Engineer: The site on Mycoplasma small ribosomal subunit protein bS16 combines a strand, whose backbone offers hydrogen bonds, with helices that mix hydrophobic and charged side chains. A nanobody has to suit both kinds of surface at once.

The target sequence is: MVRIRLKKMGKKHYPIYRIVAMDARRSRDSAELGNLGFYIPRRDHFQLNVEMYQEFISKGAQPTKNLLSLIKAQVKLSHK

The starting nanobody is: AVQLQASGGGFVQPGGSLRLSCAASGFPISTGHLGWFRQAPGKEREFVSYILVSLDFIYYADSVKGRFTISRDNSKNTVYLQMNSLRAEDTATYYCAKLQYLTSRISNSDVSYWGQGTQVTVSS

Here is the predicted structure of the unmutated complex.
Amino acid sequence: MVRIRLKKMGKKHYPIYRIVAMDARRSRDSAELGNLGFYIPRRDHFQLNVEMYQEFISKGAQPTKNLLSLIKAQVKLSHK
Amino acid sequence: AVQLQASGGGFVQPGGSLRLSCAASGFPISTGHLGWFRQAPGKEREFVSYILVSLDFIYYADSVKGRFTISRDNSKNTVYLQMNSLRAEDTATYYCAKLQYLTSRISNSDVSYWGQGTQVTVSS
């Protein structure tokens, strides 16, 4: 099962999240299948490759609840 | 190949209405992230509106909010921009665009493909 999820990186006081597609069936040998973007909360900077996202979704990838919440929040902010 | 064909531009008086169409081919709009940009003479191309069809999400630039409405018809593979209460400052070439990124700021660099423009002229 492929999931699209946030992967936390960076420092304790400066977190960076990567948006990645991963095969959840092999947690020890998990390999990234794609890098779809990033989120840097301290800089309020978000980017998601929607073409790649839709490609993975069309092949049965499942986004995590945390990712869906982030996308929804970012989409509301673009109204400004 | 991806193609975007914009149409529906024309001449209209202030306060009037026009409906632009963007017919897409080469991909289903049901999985697309499509929008409208415009460029007035001597100005930078600016964002107007977009729709992320898979999430049924729509948003507008502040300058057009409440006057313009973006919509789609998946069966015709077409996106529309209904423009009401038109003003002289809405005069521009309008471009349909396929967007690559959802980002905290929409800009020209987020466009993966530009359609041909259609002219909208608002004049008394």

How do they meet?

Analyst: Every structure and change in binding here is computed by a predictive model, and none is measured at the bench. Numbering runs sequentially along each chain, without an antibody scheme. In the binder's CDR3, Gln100, Leu102 and Ser104 pair backbone to backbone with target Val50, Leu48 and Phe46, while CDR1 and CDR2 lean on the helices.

Engineer: What does p.Leu55Lys do in CDR2?

Analyst: The modelled interaction is about as strong as before. The leucine only grazes target Ile71, and the lysine only brushes Tyr53 and Leu68, so there is probably little to gain or lose. The starting design remains the reference, the best so far, on which each mutant is built.

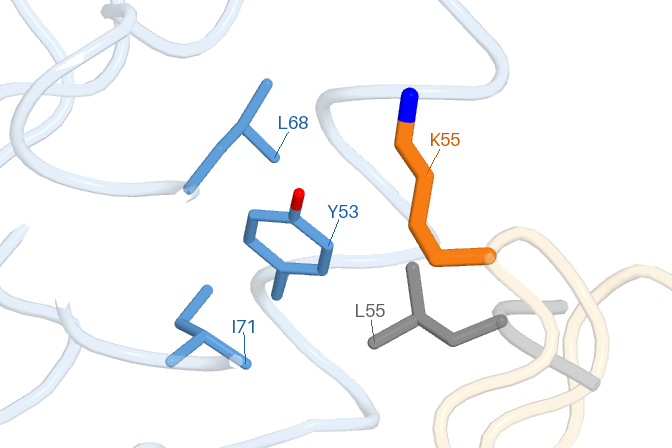
Replacement p.Leu55Lys near target Tyr53, Leu68 and Ile71, with the old side chain gray, the new one orange and target residues blue. These views use one predicted model apiece and draw its polar contacts as dashes; some don't hold up in repeat predictions, and the text doesn't count them.

Engineer: And p.Tyr101Asn, in CDR3?

Analyst: Predicted stability hardly moves. Tyrosine lies across target Gln47, Leu48 and Asn49, whereas the smaller asparagine keeps only Gln47. New contacts elsewhere, from binder Lys65 to the target's Lys80 backbone and binder Gln100 to target Glu51, may compensate. The tyrosine stays.

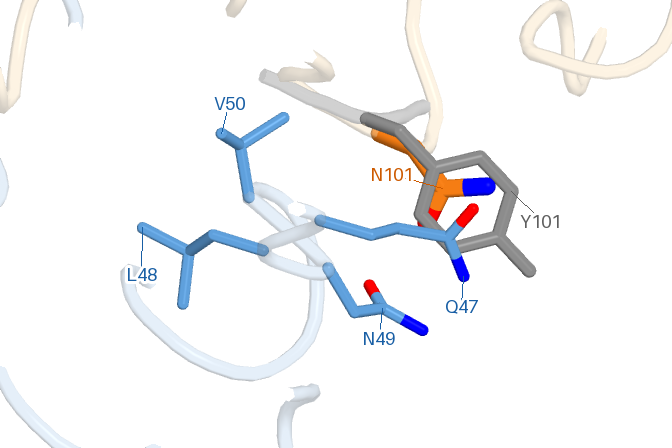
Replacement p.Tyr101Asn beside target Gln47, Leu48 and Asn49.

Engineer: What about its neighbour, with p.Leu102Arg?

Analyst: That is predicted to destabilize the complex greatly. Leucine rests against target Phe46 and Val75 while its backbone bonds to Leu48. The mutant cannot be placed reliably, so its contacts are unknown, but putting a charge among hydrophobic side chains is a likely cost.

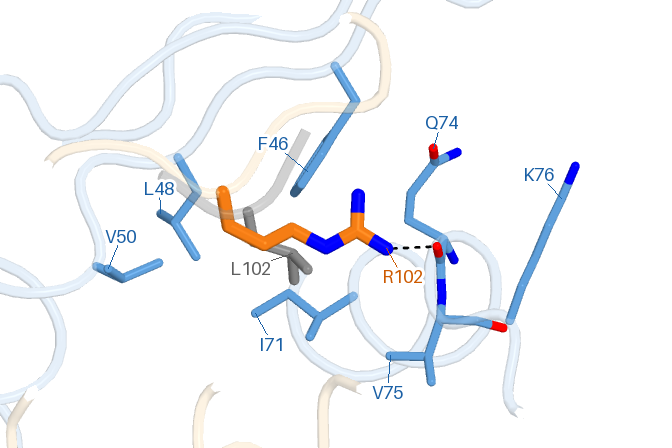
Replacement p.Leu102Arg with target Phe46, Leu48 and Val75.

Engineer: How does p.Gln100Asp fare in the same loop?

Analyst: It gives a predicted loss. Glutamine makes a backbone hydrogen bond with target Val50, and the mutant has no dependable pose for comparison. Aspartate could in principle make that bond too, so its negative charge near target Glu51 is a possible cause.

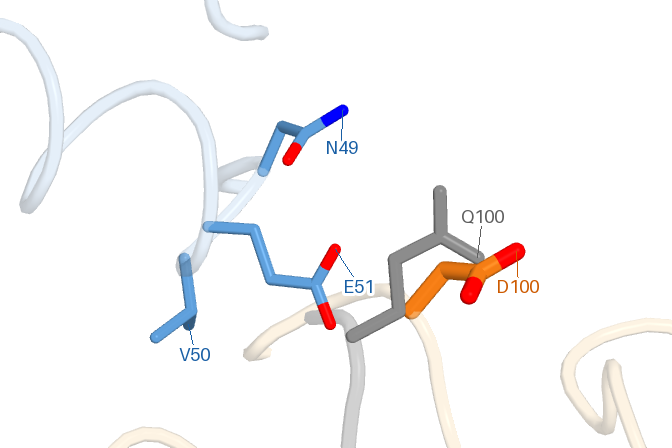
Replacement p.Gln100Asp near target Asn49, Val50 and Glu51.

Engineer: Suppose CDR2 and CDR3 change together, as p.Tyr59Ser/p.Leu102Trp.

Analyst: The modelled interaction gets weaker. In the reference, binder Tyr59 lies against target Ser78 and His79, and binder Leu102 against Phe46 and Val75. One replacement removes a ring and the other adds bulk, but the resulting arrangement is uncertain, and this pair cannot separate their effects.

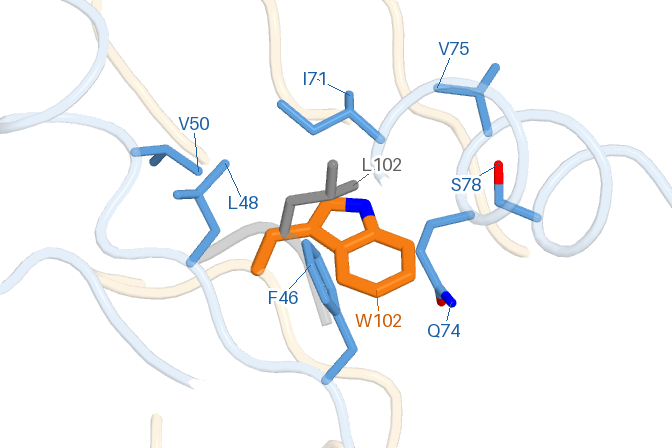
Replacement p.Leu102Trp among target Phe46, Leu48 and Val75.

Engineer: What happens with p.Lys98Asn, at the start of CDR3?

Analyst: It is predicted to destabilize the complex. Lysine forms a salt bridge with target Glu51, which a short, neutral asparagine cannot reproduce. Losing that pairing is the natural inference, although the mutant's geometry is unresolved.

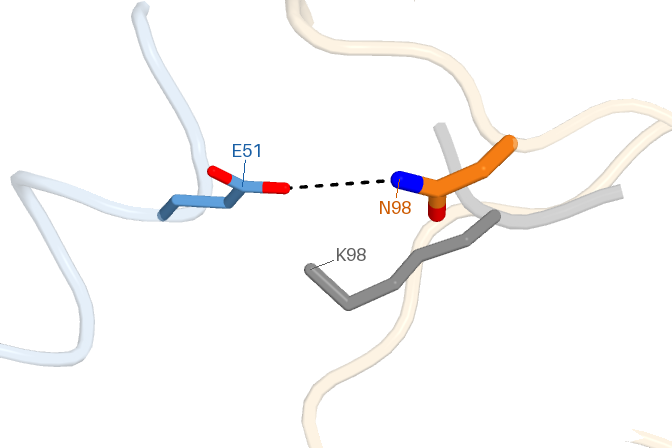
Replacement p.Lys98Asn opposite target Glu51.

Engineer: And p.Leu52Trp, in CDR2?

Analyst: That brings a large predicted gain and becomes the reference. Leucine makes no consistent contact, whereas tryptophan reaches target Leu48, Val50, Tyr53 and Ile71. Its broad indole ring probably covers a hydrophobic patch that leucine leaves open. Elsewhere, binder Thr31 now meets target Gln54 and binder Gln100 meets Glu51, while binder Tyr101 leaves target Leu48 and binder Thr103 loses its bond to the Phe46 backbone.

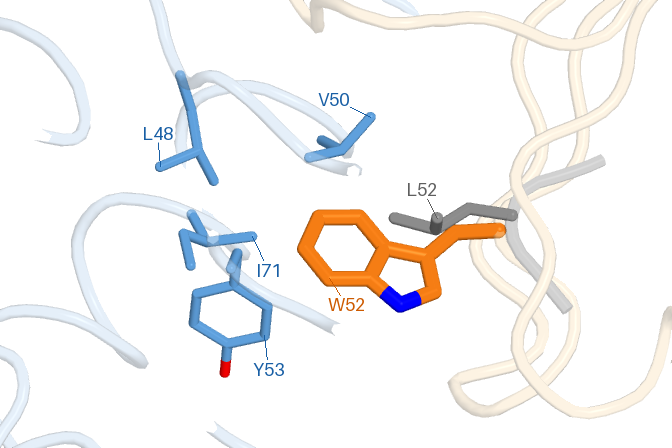
Replacement p.Leu52Trp with target Leu48, Val50, Tyr53 and Ile71.

Engineer: With Trp52 in the binder, what does p.Tyr59Phe/p.Ser112Asp do?

Analyst: The modelled interaction gets much weaker. In CDR3, Ser112 hydrogen bonds to target Glu51, and aspartate puts a like charge there instead. The ring at binder position 59, stripped of its hydroxyl, shifts from target Ser78 and His79 to Val75. Repulsion is a plausible cause, but neither replacement is isolated.

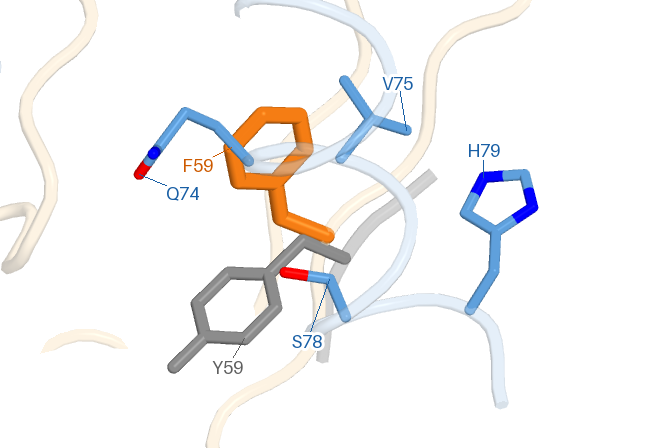
Replacement p.Tyr59Phe near target Val75, Ser78 and His79.

Engineer: What about p.Ser104Phe in CDR3?

Analyst: The result is a predicted loss. Serine's hydroxyl bonds to the backbone of target Asp44 and Phe46. Phenylalanine keeps the main-chain pairing with Phe46 and adds a backbone bond to target Ser78, but sets a nonpolar ring against Asp44. That seems a poor exchange in a polar spot.

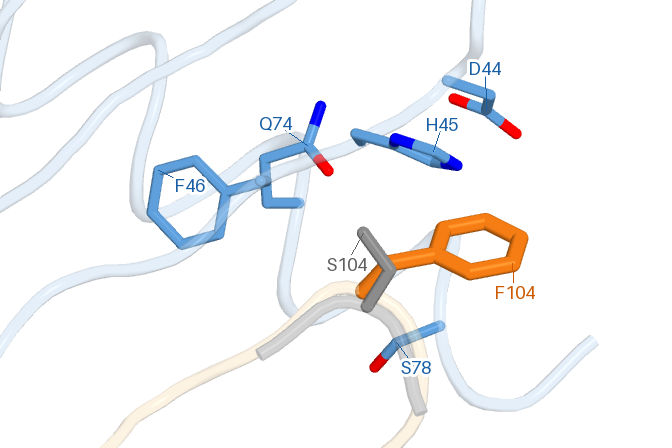
Replacement p.Ser104Phe beside target Asp44, Phe46 and Ser78.

Engineer: How does p.Phe57Leu in CDR2 compare?

Analyst: It is predicted to stabilize the complex, and joins Trp52 in the reference. Phenylalanine touches target Ile71, Lys72 and Val75, while leucine keeps Lys72 and Val75. A smaller side chain may sit more comfortably against that helix, but the contacts alone do not explain the gain.

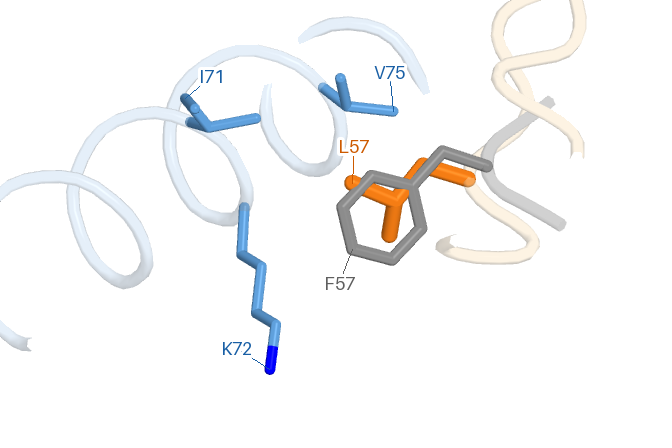
Replacement p.Phe57Leu against target Ile71, Lys72 and Val75.

Engineer: Back in CDR3, what does p.Ser104Arg give?

Analyst: There is no appreciable predicted change, so the reference keeps serine. Arginine gives up the hydroxyl's hydrogen bonds, but forms a salt bridge with target Asp44, touches Leu77 and preserves the backbone pairing with Phe46. One polar interaction appears to pay for another.

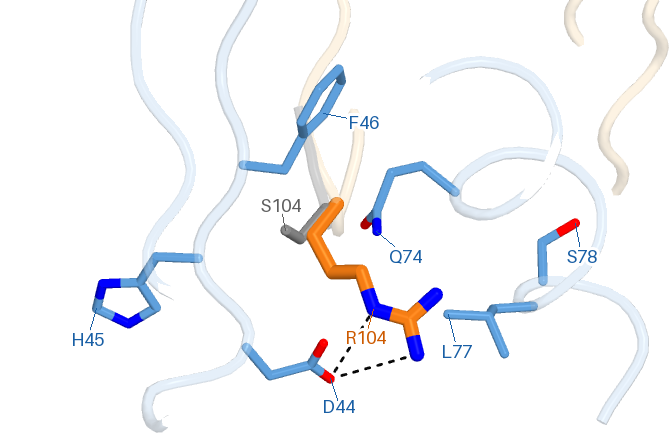
Replacement p.Ser104Arg with target Asp44, Phe46 and Leu77.

Engineer: And the combination p.Tyr101Leu/p.Ser104Arg?

Analyst: That produces a large predicted loss. Arginine again pairs with target Asp44, and since it is neutral alone, suspicion falls on the leucine or the combination. Yet leucine touches target Gln47 and Asn49 just as tyrosine does, so the contacts offer no explanation. Nor is a missing ring enough, since asparagine is tolerated there in the starting design.

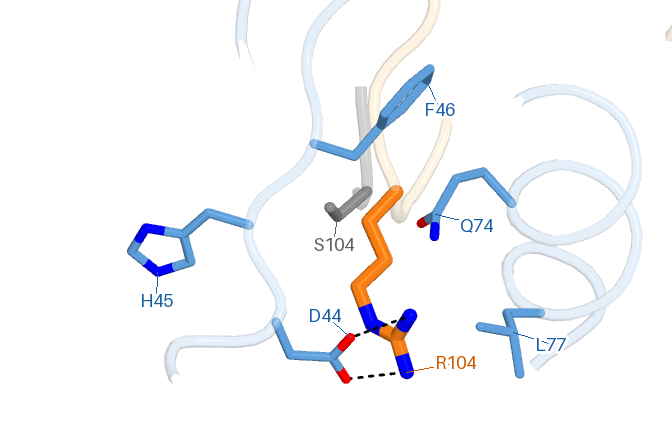
Replacement p.Ser104Arg near target Asp44, Phe46 and Leu77.

Engineer: What if its partner is in CDR1, as p.His33Leu/p.Ser104Arg?

Analyst: The modelled interaction gets stronger, and both replacements enter the reference. Leucine, like histidine, rests on target Val50, and may be a better hydrophobic match. Arginine bridges to target Asp44 and bonds to Gln74, though it approaches the positive Lys76. Binder Ser54 also gains a bond to target Gln54, and binder Leu55 a contact with Leu68. Arginine's neutrality alone points to Leu33, by itself or in cooperation with it.

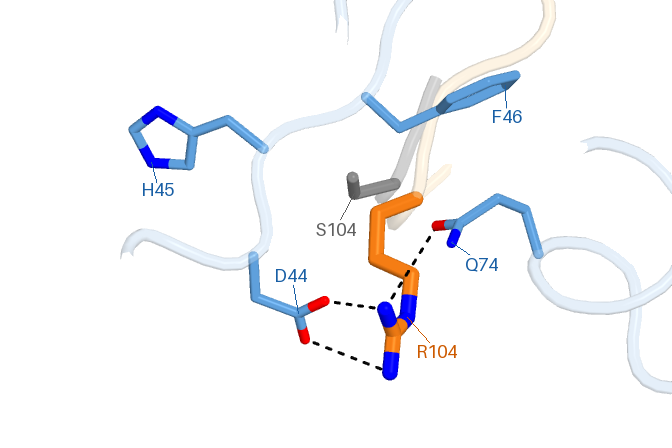
Replacement p.Ser104Arg beside target Asp44, Phe46 and Gln74.

Engineer: What does p.Tyr101Phe do to that reference?

Analyst: It leaves predicted stability essentially level and is not kept. Both rings lie on target Gln47 and Asn49, suggesting that the tyrosine hydroxyl contributes little along this strand.

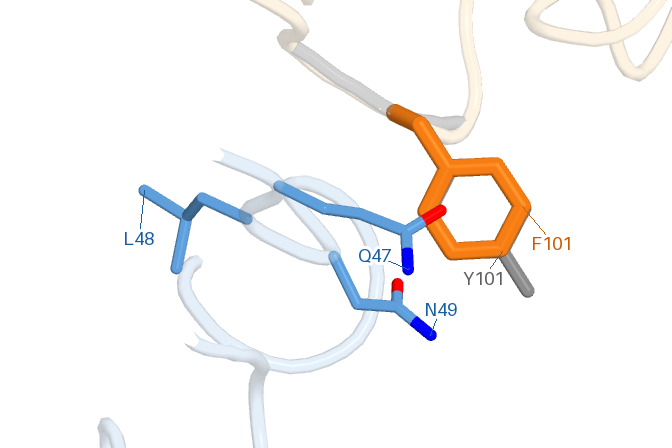
Replacement p.Tyr101Phe along target Gln47, Leu48 and Asn49.

Engineer: And p.Leu102Ile, which exchanges one isomer for another?

Analyst: It is predicted to destabilize the complex. The backbone bond to target Leu48 and the contact with Phe46 survive, but the side chain now meets Val50 instead of Val75. Isoleucine branches closer to the backbone, so shape seems to matter here as well as hydrophobicity.

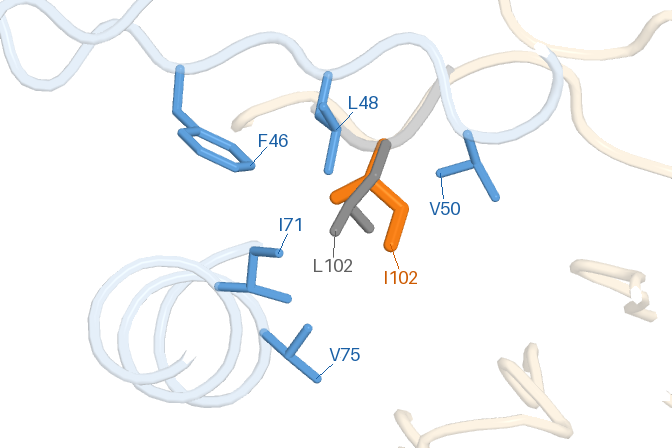
Replacement p.Leu102Ile among target Phe46, Val50 and Val75.

Engineer: How about p.Thr31Arg in CDR1?

Analyst: The prediction shows neither gain nor loss, and threonine stays. Both residues touch target Gln54, and arginine extends to target Ser58. It finds no charged partner, which may be why the extra reach adds nothing evident.

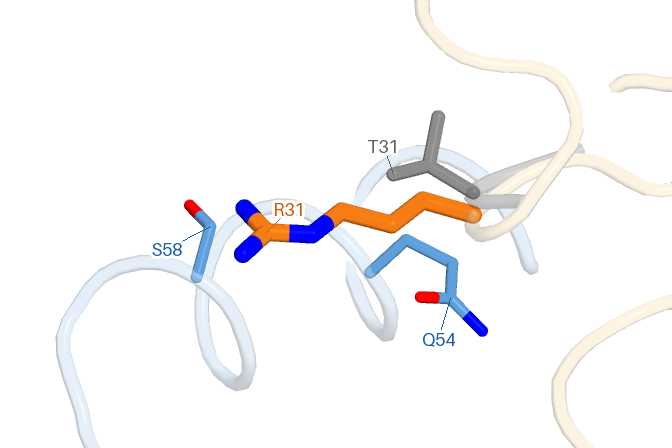
Replacement p.Thr31Arg near target Gln54 and Ser58.

Engineer: What comes of p.Ser54His/p.Leu57Tyr, both in CDR2?

Analyst: The modelled interaction holds about steady, so the reference stands. Histidine rests against target Gln54 where serine makes a hydrogen bond. Tyrosine adds target Ile71 to leucine's Lys72 and Val75, while binder Leu55 loses Leu68. The replacements could each be neutral, or could offset one another.

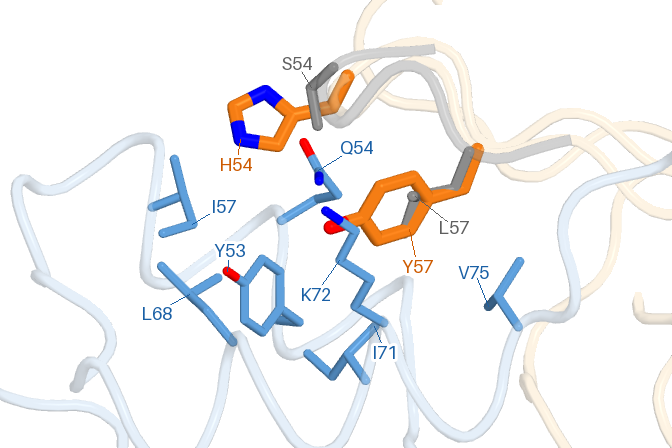
Replacements p.Ser54His/p.Leu57Tyr with target Gln54, Ile71, Lys72 and Val75.

Engineer: And p.Ile58Gln/p.Leu102Ile?

Analyst: That pair is predicted to destabilize the complex severely. In CDR2, Ile58 only skims target Val75, Lys76 and Ser78, and glutamine there gains a backbone bond to His79. Binder Ile102 again trades target Val75 for Val50, and binder Leu55 leaves Leu68. The loss exceeds that of p.Leu102Ile alone, so glutamine seems to add a cost that its own contacts do not reveal.

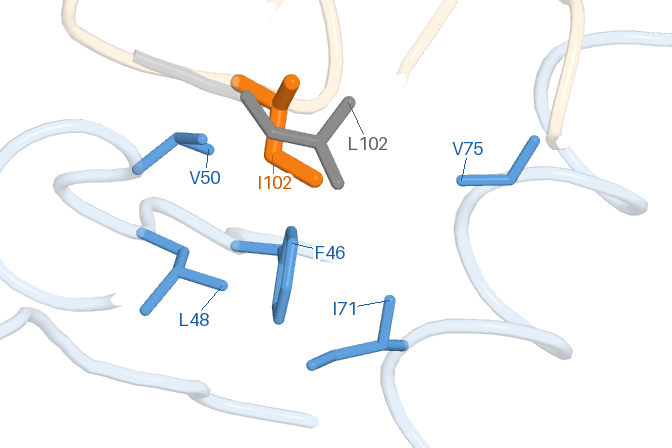
Replacement p.Leu102Ile with target Phe46, Leu48, Val50 and Val75.

Engineer: What does p.Leu102Trp do by itself?

Analyst: It gives a predicted loss. Tryptophan retains leucine's contacts with target Phe46, Leu48 and Val75, and adds Gln74, while binder Tyr59 picks up His79. However, binder Trp52, Leu55 and Leu57 lose target Tyr53, Leu68 and Lys72 respectively. The larger ring may be levering CDR2 away from the helices.

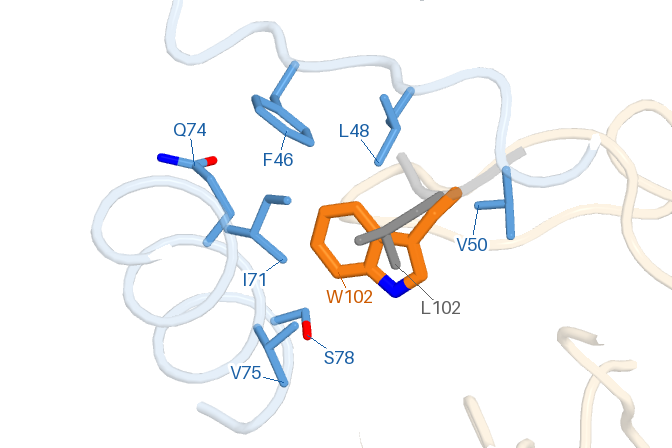
Replacement p.Leu102Trp beside target Phe46, Gln74 and Val75.

Engineer: Which design ranks highest overall?

Analyst: The one carrying p.His33Leu/p.Leu52Trp/p.Phe57Leu/p.Ser104Arg, which shows a large predicted gain over the start and has a confidently modelled interface.

Its sequence is: AVQLQASGGGFVQPGGSLRLSCAASGFPISTGLLGWFRQAPGKEREFVSYIWVSLDLIYYADSVKGRFTISRDNSKNTVYLQMNSLRAEDTATYYCAKLQYLTRRISNSDVSYWGQGTQVTVSS

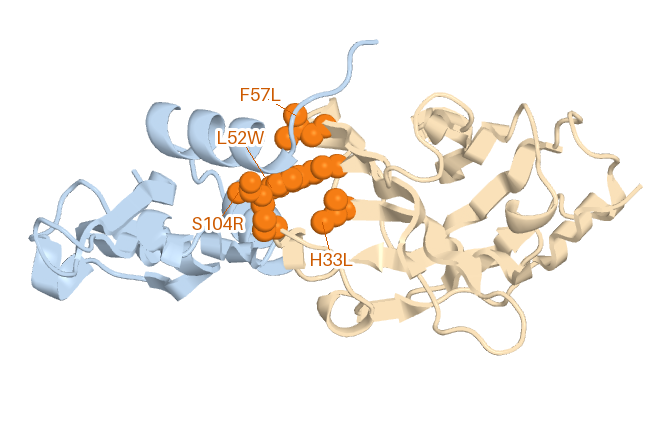
The whole final complex, with the target pale blue, the binder pale orange and side chains that differ from the start as orange spheres.

Engineer: So what does this target want from a binder?

Analyst: The predictions favor a CDR3 that pairs its backbone with target Phe46, Leu48 and Val50, supported by well-fitted hydrophobic side chains. Tryptophan at binder position 52 gives the clearest gain, covering target Leu48, Val50, Tyr53 and Ile71. Binder position 102 prefers leucine, against target Phe46 and Val75. Leucine also suits binder position 57 and probably 33, although the evidence for 33 comes from a pair.

Around that core, they favor polar partners for the target's acids: binder Lys98 and Ser112 for Glu51, and serine or arginine at 104 for Asp44. Binder positions 31 and 55 each accept a long basic residue without evident benefit, and 101 accepts tyrosine, phenylalanine or, in the starting design, asparagine.

They disfavor charge, extra bulk or early branching at binder position 102, a nonpolar ring at 104, removal of Lys98, and probably any acid placed near target Glu51. Leucine at 101 and glutamine at 58 also deserve caution, though each appears only in a pair. Added contacts do not reliably bring a predicted gain, so a side chain should be judged by its shape, its charge and its effect on its neighbours.